Interviewer: The target is the protein archease from Methanosarcinaceae: MSQNIDFKYLDHVADIRFIAYGKTLEEVFENAALATLSVIADISTIQPQTEFEIELKTVDLENLMVDFLSELLFLFDAEETVLGAVSVKEVGSKKENGEEIRFIKAVVSGEPMDSAKHNFKTEVKAVTYNGIRVEKTAGGFEAEVVLDL

The starting design is a minibinder of 74 residues: YELSEEDKEFVEAVVEEADENLSTEELKEFATELKELVHEARNNLVSEETKRIAAILRQMFRDSRAVFRRRRAQ

Co-folded model of the target and the binder:
């Protein structure tokens, strides 16, 4: 007696989860950016030929982290630039219309994509809100991020 | 927030039309506008309608970036 077998394997994109550390918020944002960029390519091979200024603001640090890392993905895709260096100038607070707003000012740099030079690793489709946290610790700060590949 | 099938189809249609009709420079302008709208949308939106709109914009932005990647691969 034969039985019918009824299943289908679906493609599944693996996630990457990392924790970034820093003594300051600027450092933790900087290190989270480096972690994200390192998923995409070997950043040690990337020359700082082109710079991009990034200024973003939102309601809290977790949303700010998602927006900041998403901006890096946008530059990679839309400007055809592989980024290898990040300098976070300031992560702060200000009031707008009576509400506390968190902001970031950063400069990122890299060079035009060149598949013969750059060793691309993994496509990052999105920065997720899954498990996102940016927290003060005894030694400074840490951020936990999940990237959708 | 998870998009309905109708919203997914809407996003797909919009992005496909952009891919068919926009030059790479025009697509960059389109994606930049989407990026700015996504950044203005807050994750703590209070109504289901505003949460839905924000999710639609995030998906359009993600899919428009995929168009850049596909064009680059050609």

Where do they meet?

Designer: The binder's second and third helices lie against a target helix that exposes acidic Asp67, Glu71 and Asp77 alongside nonpolar Phe74 and Ala78. The third also reaches the target's stretch from Glu123 to Ala126. All structures and binding effects here come from computational prediction, not laboratory measurement.

Interviewer: The first trial is His39Glu + Arg65Gln. On the second helix, His39 rests against target Asp67. On the third, Arg65 lies over target Leu73 and Phe74, salt-bridges Asp77 and hydrogen-bonds to the backbone of Val124 and Lys125. Is predicted binding lower or higher afterward?

Designer: Much lower, with no reliable bound arrangement. Glutamate probably repels target Asp67, and glutamine lacks the charge to pair with Asp77, but their effects can't be separated.

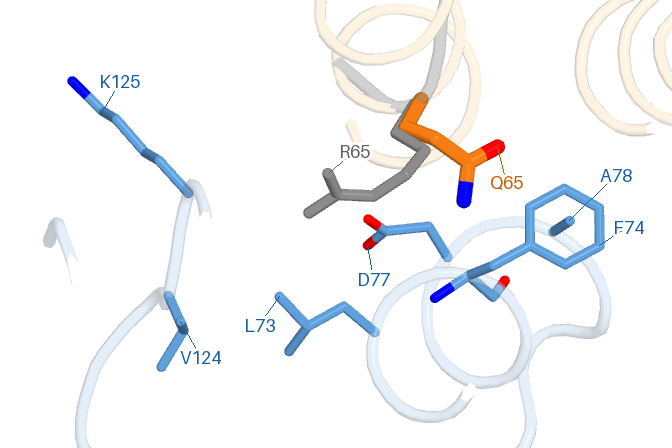
Arg65Gln overlaid on the earlier pose, with the old side chain gray, the new orange, and target residues including Phe74 and Asp77 blue. These views use one predicted model apiece and draw its polar contacts as dashes; the text goes by what most predictions agree on, which may be fewer bonds.

Interviewer: On the second helix, Lys35 forms a salt bridge with target Glu71, while Asn43 has no consistent partner. What is the expected affinity change for Lys35Tyr + Asn43Tyr?

Designer: A large decrease, and the binder's placement becomes uncertain. Losing the charge pair may matter, as may fitting in two bulky rings.

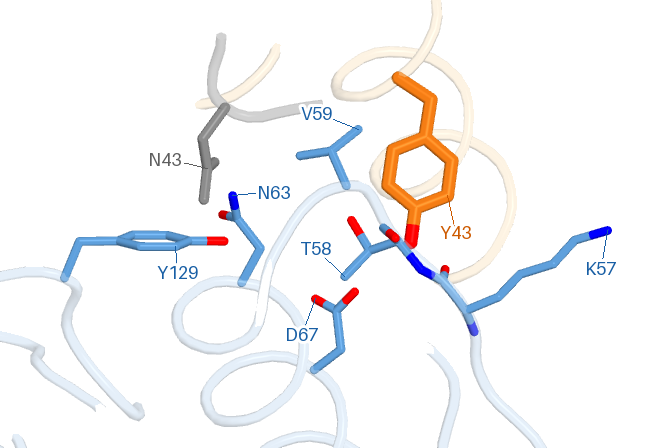
Asn43Tyr overlaid on the earlier pose, near target Lys57, Thr58 and Val59.

Interviewer: Lys35Arg + Arg65Asp alters the partners of target Glu71 and Asp77. True or false: it strengthens predicted binding.

Designer: False; modelled binding gets far weaker, with no dependable pose. Arg35 keeps its positive charge, so suspicion falls on Asp65, which would put an acid beside target Asp77.

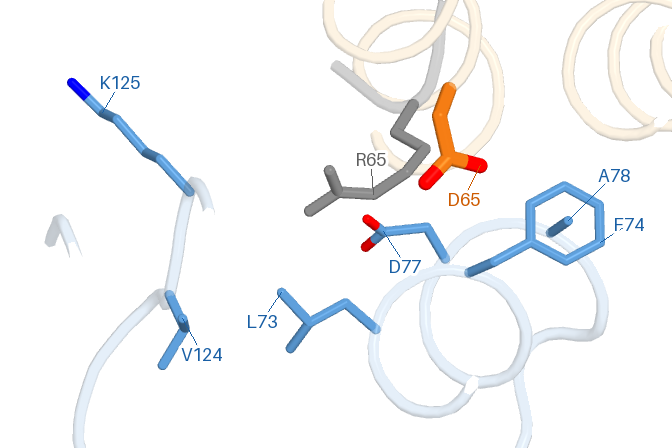
Arg65Asp overlaid on the earlier pose, near target Phe74 and Asp77.

Interviewer: Lys35Val + Arg69Ala replaces that same lysine and a third-helix arginine bridging target Asp77 and Glu123. How does it change affinity?

Designer: It probably lowers it sharply, and the prediction settles on no clear complex. Neither short, nonpolar side chain can form a salt bridge, which plausibly costs a lot on this acidic surface.

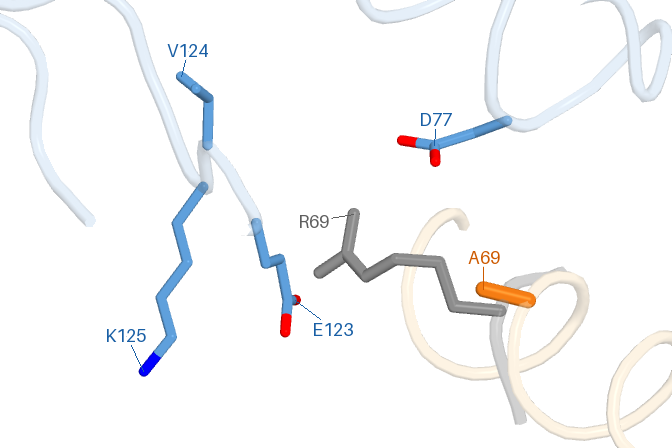
Arg69Ala overlaid on the earlier pose, near target Asp77 and Glu123.

Interviewer: Third-helix Arg62 lies against target Lys125 and Ala126 and pairs with Asp148, while the binder's Arg65 holds target Asp77. Is the design a worse binder than the incumbent after Arg62Tyr + Arg65Tyr?

Designer: Yes, it is predicted to bind far worse, and can't be placed with confidence. Rigid, neutral rings may be poor substitutes for arginine's flexible reach and charge.

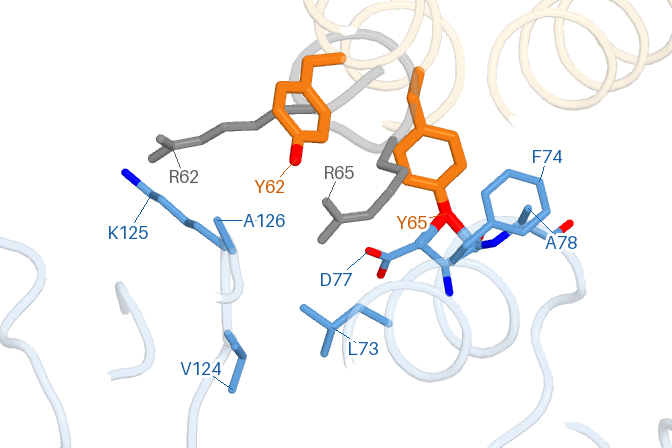
Arg62Tyr + Arg65Tyr, with target Phe74, Asp77, Lys125 and Ala126.

Interviewer: Second-helix Ala31 and Thr32 only graze target Phe74. Would Ala31Phe + Thr32Ser bind less well than the incumbent?

Designer: Yes, less well in the prediction, with no trustworthy pose. The added ring might crowd target Phe74, but such light contacts don't establish a cause.

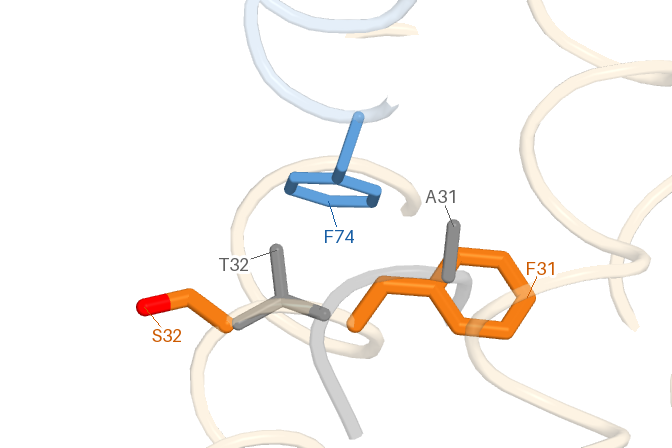
Ala31Phe + Thr32Ser beside target Phe74.

Interviewer: On the third helix, Phe61 leans on target Phe74. The binder's Arg72 engages both the charge and backbone of target Asp77 and touches Glu80 and Met113. Is computed binding lower or higher after Phe61Gln + Arg72Glu?

Designer: Far lower, leaving the docking unresolved. Removing aromatic packing and putting a negative charge among acids could each contribute.

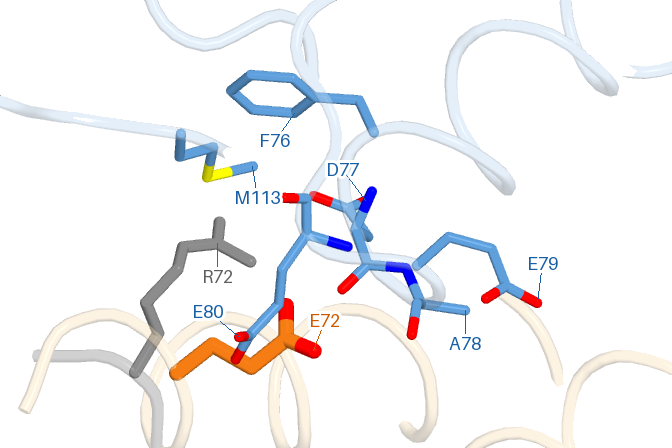
Arg72Glu overlaid on the earlier pose, near target Asp77, Glu80 and Met113.

Interviewer: Asn43Leu + Arg65Met replaces the unengaged asparagine and the arginine spanning target Phe74 and Asp77. What is the expected affinity change?

Designer: A large decrease, without a well-defined complex. Methionine can mimic arginine's greasy stem but not its charged, hydrogen-bonding tip. That is a plausible cause, though this trial isolates neither change.

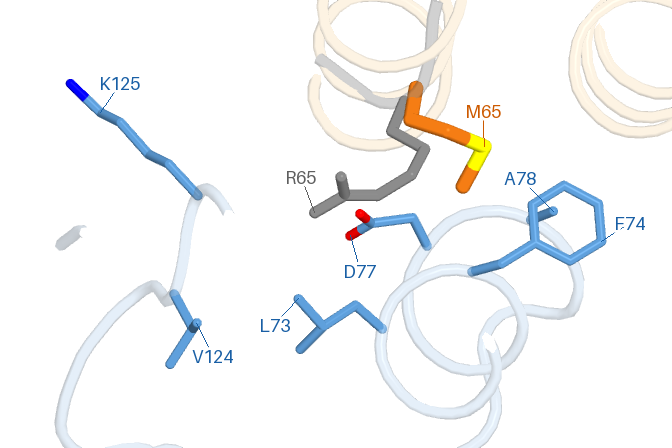
Arg65Met overlaid on the earlier pose, near target Leu73, Phe74 and Asp77.

Interviewer: Second-helix Lys28 touches target Ala78 and pairs with Glu79, while Asn44, in a binder loop, has no lasting contact. True or false: Lys28His + Asn44Tyr strengthens binding.

Designer: False; predicted binding gets weaker, and the pose is uncertain. Histidine is shorter and mostly neutral, so it probably gives up the salt bridge.

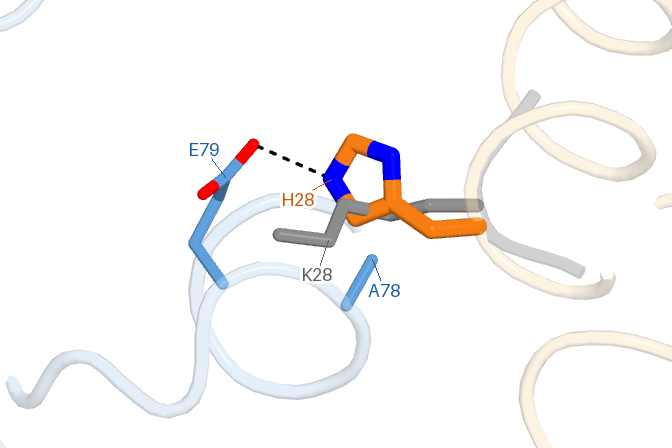
Lys28His beside target Ala78 and Glu79.

Interviewer: Arg42, late in the second helix, just brushes target Val59. How does Arg42His change predicted affinity?

Designer: It probably leaves it unchanged, so the starting design remains the incumbent. His42 hydrogen-bonds to target Asp67, while the binder's Arg72 loses its packing against target Glu80. The gain and loss may offset each other.

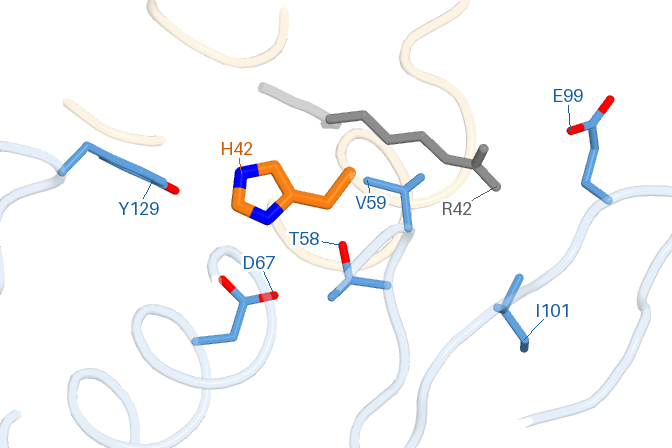
Arg42His, with target Val59, Asp67 and Tyr129.

Interviewer: His39Gln + Arg62Asn replaces the histidine against target Asp67 and the arginine contacting target Lys125, Ala126 and Asp148. Is this a worse binder than the incumbent?

Designer: No, it is predicted to bind better, and both changes carry forward. Gln39 only skims target Leu56 and Asp67, and Asn62 skims target Lys125 and Ala126 with no salt bridge. These sparser contacts don't explain the gain, although taking a positive charge away from target Lys125 might help.

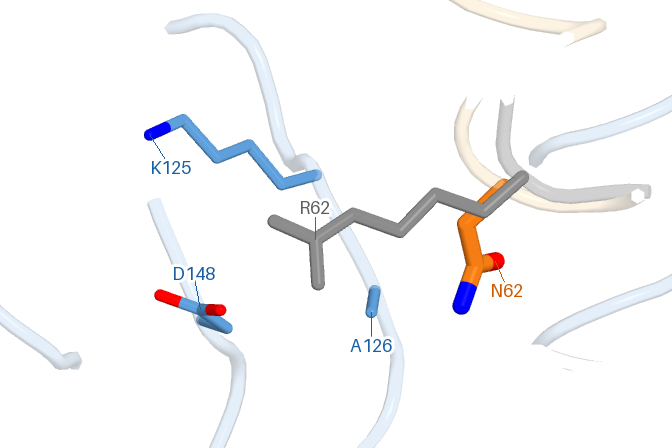
Arg62Asn, with target Lys125, Ala126 and Asp148.

Interviewer: In this incumbent, Arg42 hydrogen-bonds to target Asn63 and Tyr129 and pairs with Asp67. Third-helix Arg58 touches target Tyr129 and bonds to the Val127 backbone. Would Arg42Trp + Arg58Ile bind less well?

Designer: Yes, far less well by prediction, with no convincing placement. The two hydrophobic replacements probably can't sustain that polar network.

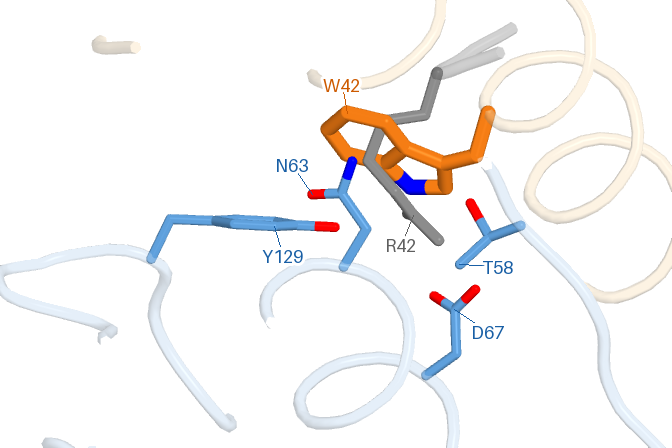
Arg42Trp, with target Asn63, Asp67 and Tyr129.

Interviewer: Asn62 lightly meets target Lys125 and Ala126, and the binder's Arg72 contacts target Asp77, Glu80 and Met113. Is modelled binding lower or higher after Asn62Tyr + Arg72Ala?

Designer: Much lower, and no reliable pose emerges. Alanine can't reproduce arginine's hold on target Asp77, and tyrosine may be too bulky at 62, but neither is tested alone.

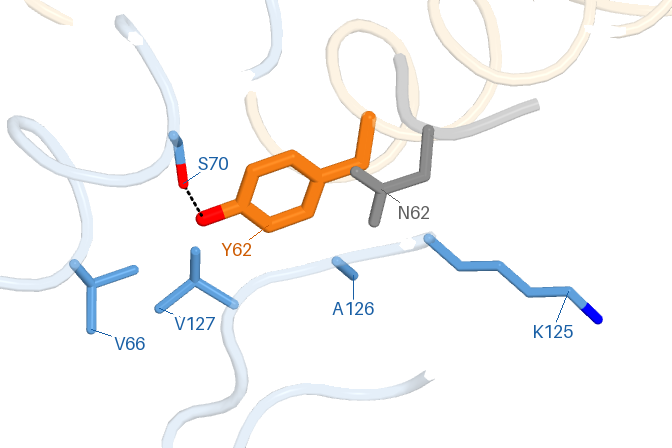
Asn62Tyr, with target Ser70, Lys125 and Ala126.

Interviewer: Arg42 still engages target Asn63, Asp67 and Tyr129, and its neighbour Asn43 now bonds to target Thr58 and touches Val59. What is the expected affinity change for Arg42His + Asn43Leu?

Designer: A large increase, and both join the incumbent. His42 hydrogen-bonds to target Asp67 and Tyr129 and makes a backbone hydrogen bond with Thr58. Leu43 nestles against target Lys57 and Thr58. Elsewhere, Gln39 gains a bond to target Glu71, Lys35 meets target Phe74 and Asn62 settles on target Ala126, though Arg65 loses its bond to target Val124.

Compact histidine may let the helix seat better while leucine covers nonpolar parts of the target strand. His42 alone makes little difference in the starting design, so the gain may depend on Leu43 or on the changes at 39 and 62.

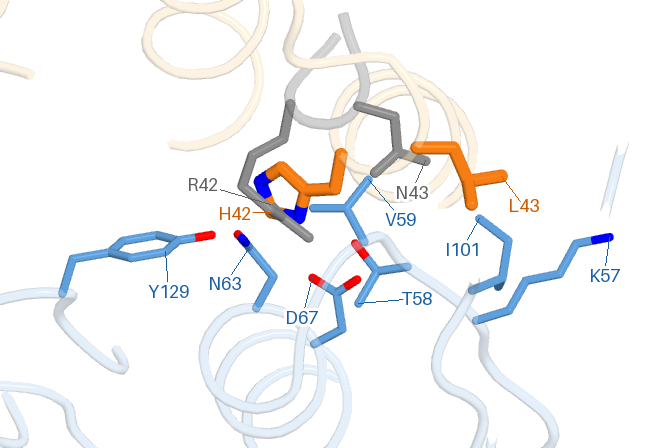
Arg42His + Asn43Leu, with target Lys57, Thr58, Asp67 and Tyr129.

Interviewer: His42Arg + Arg65Met replaces that histidine and the arginine contacting target Leu73, Phe74, Asp77 and Lys125. True or false: it strengthens binding.

Designer: False; computed binding gets weaker, so the incumbent stays. Arg42 returns to target Asn63, Asp67 and Tyr129, without the Thr58 bond. Met65 still touches target Phe74 and Asp77 but makes no salt bridge or backbone bond, and Gln39 lets go of target Glu71. These losses seem to outweigh gains such as Arg58 bonding to target Ser70 and Val127.

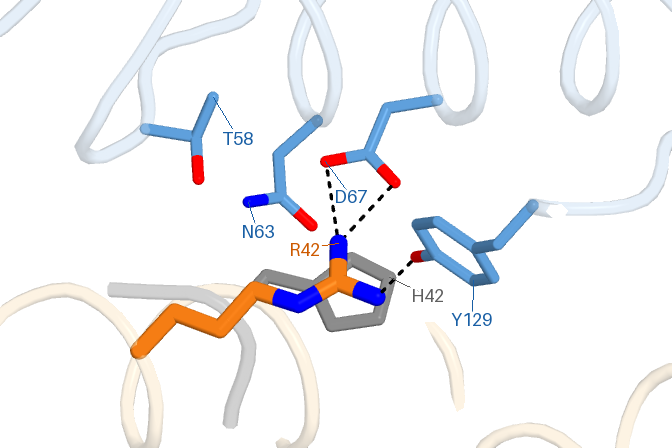
His42Arg, with target Thr58, Asn63, Asp67 and Tyr129.

Interviewer: Arg69 and Arg72 both pair with target Asp77, the former also reaching Glu123 and the latter Met113. How does Arg69Asn + Arg72Phe change predicted affinity?

Designer: It probably lowers it greatly, and the bound geometry is unclear. Removing two positive charges likely leaves this acidic patch poorly matched.

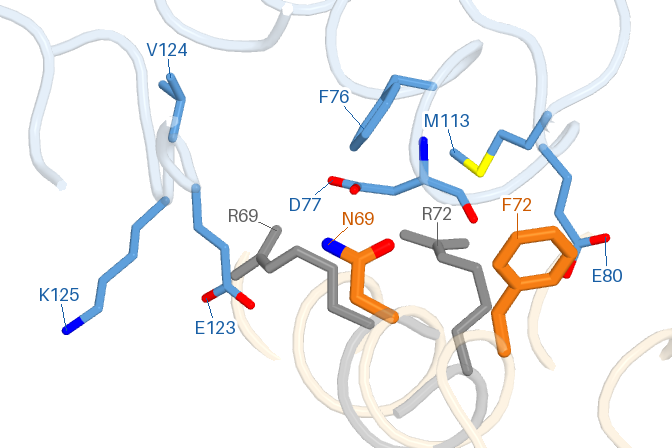
Arg69Asn + Arg72Phe overlaid on the earlier pose, near target Asp77, Met113 and Glu123.

Interviewer: Third-helix Phe68 sits against target Asp77 and Ala78. Would Phe68Leu bind less well than the incumbent?

Designer: No, it is expected to bind better, and the change is kept. Leu68 retains only the contact with target Ala78. The binder's Thr32 now presses on target Phe74, and Lys28 switches its salt bridge from target Glu79 to Glu80. A smaller nonpolar side chain may let the helices settle more comfortably.

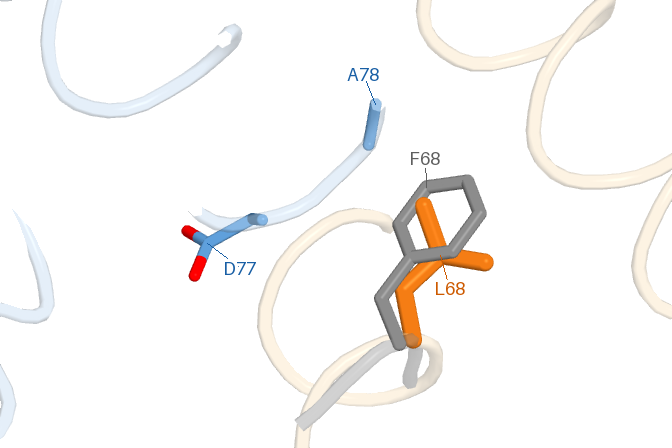
Phe68Leu beside target Asp77 and Ala78.

Interviewer: Which design comes out best overall?

Designer: The one carrying His39Gln + Arg42His + Asn43Leu + Arg62Asn + Phe68Leu. It has a confidently modelled interface and is predicted to bind far better than the start. Its sequence is: YELSEEDKEFVEAVVEEADENLSTEELKEFATELKELVQEAHLNLVSEETKRIAAILRQMFNDSRAVLRRRRAQ

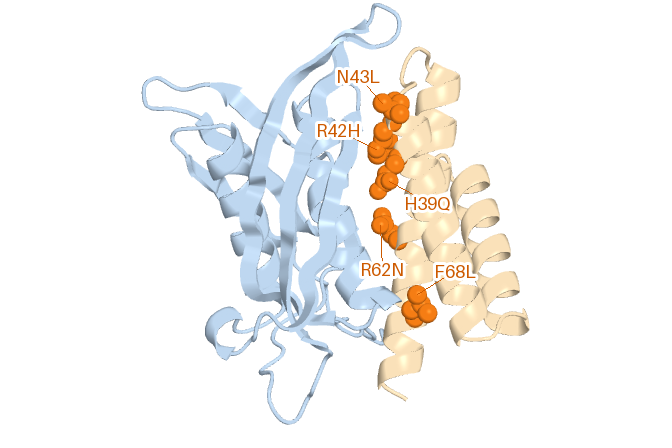
The final complex, with the target pale blue, the binder pale orange and side chains that differ from the start as orange spheres.

Interviewer: What does this target want from a binder?

Designer: The predictions favor arginines at binder positions 65, 69 and 72 around target Asp77, with lysines at 28 and 35 meeting nearby glutamates. They favor covering target Phe74 with the binder's Thr32, Phe61 and the stems of Lys35 and Arg65, and leucine over phenylalanine at 68, against target Ala78. Toward the other end, they favor hydrogen-bonding His42 together with nonpolar Leu43, and neutral amides at 39 and 62.

They disfavor variants that strip charge from the arginine cluster, put acids opposite the target's acids, or add bulky aromatics at binder positions 31, 35, 42, 43 or 62. Those warnings come from paired changes, so they apply more firmly to the combinations than to any single residue.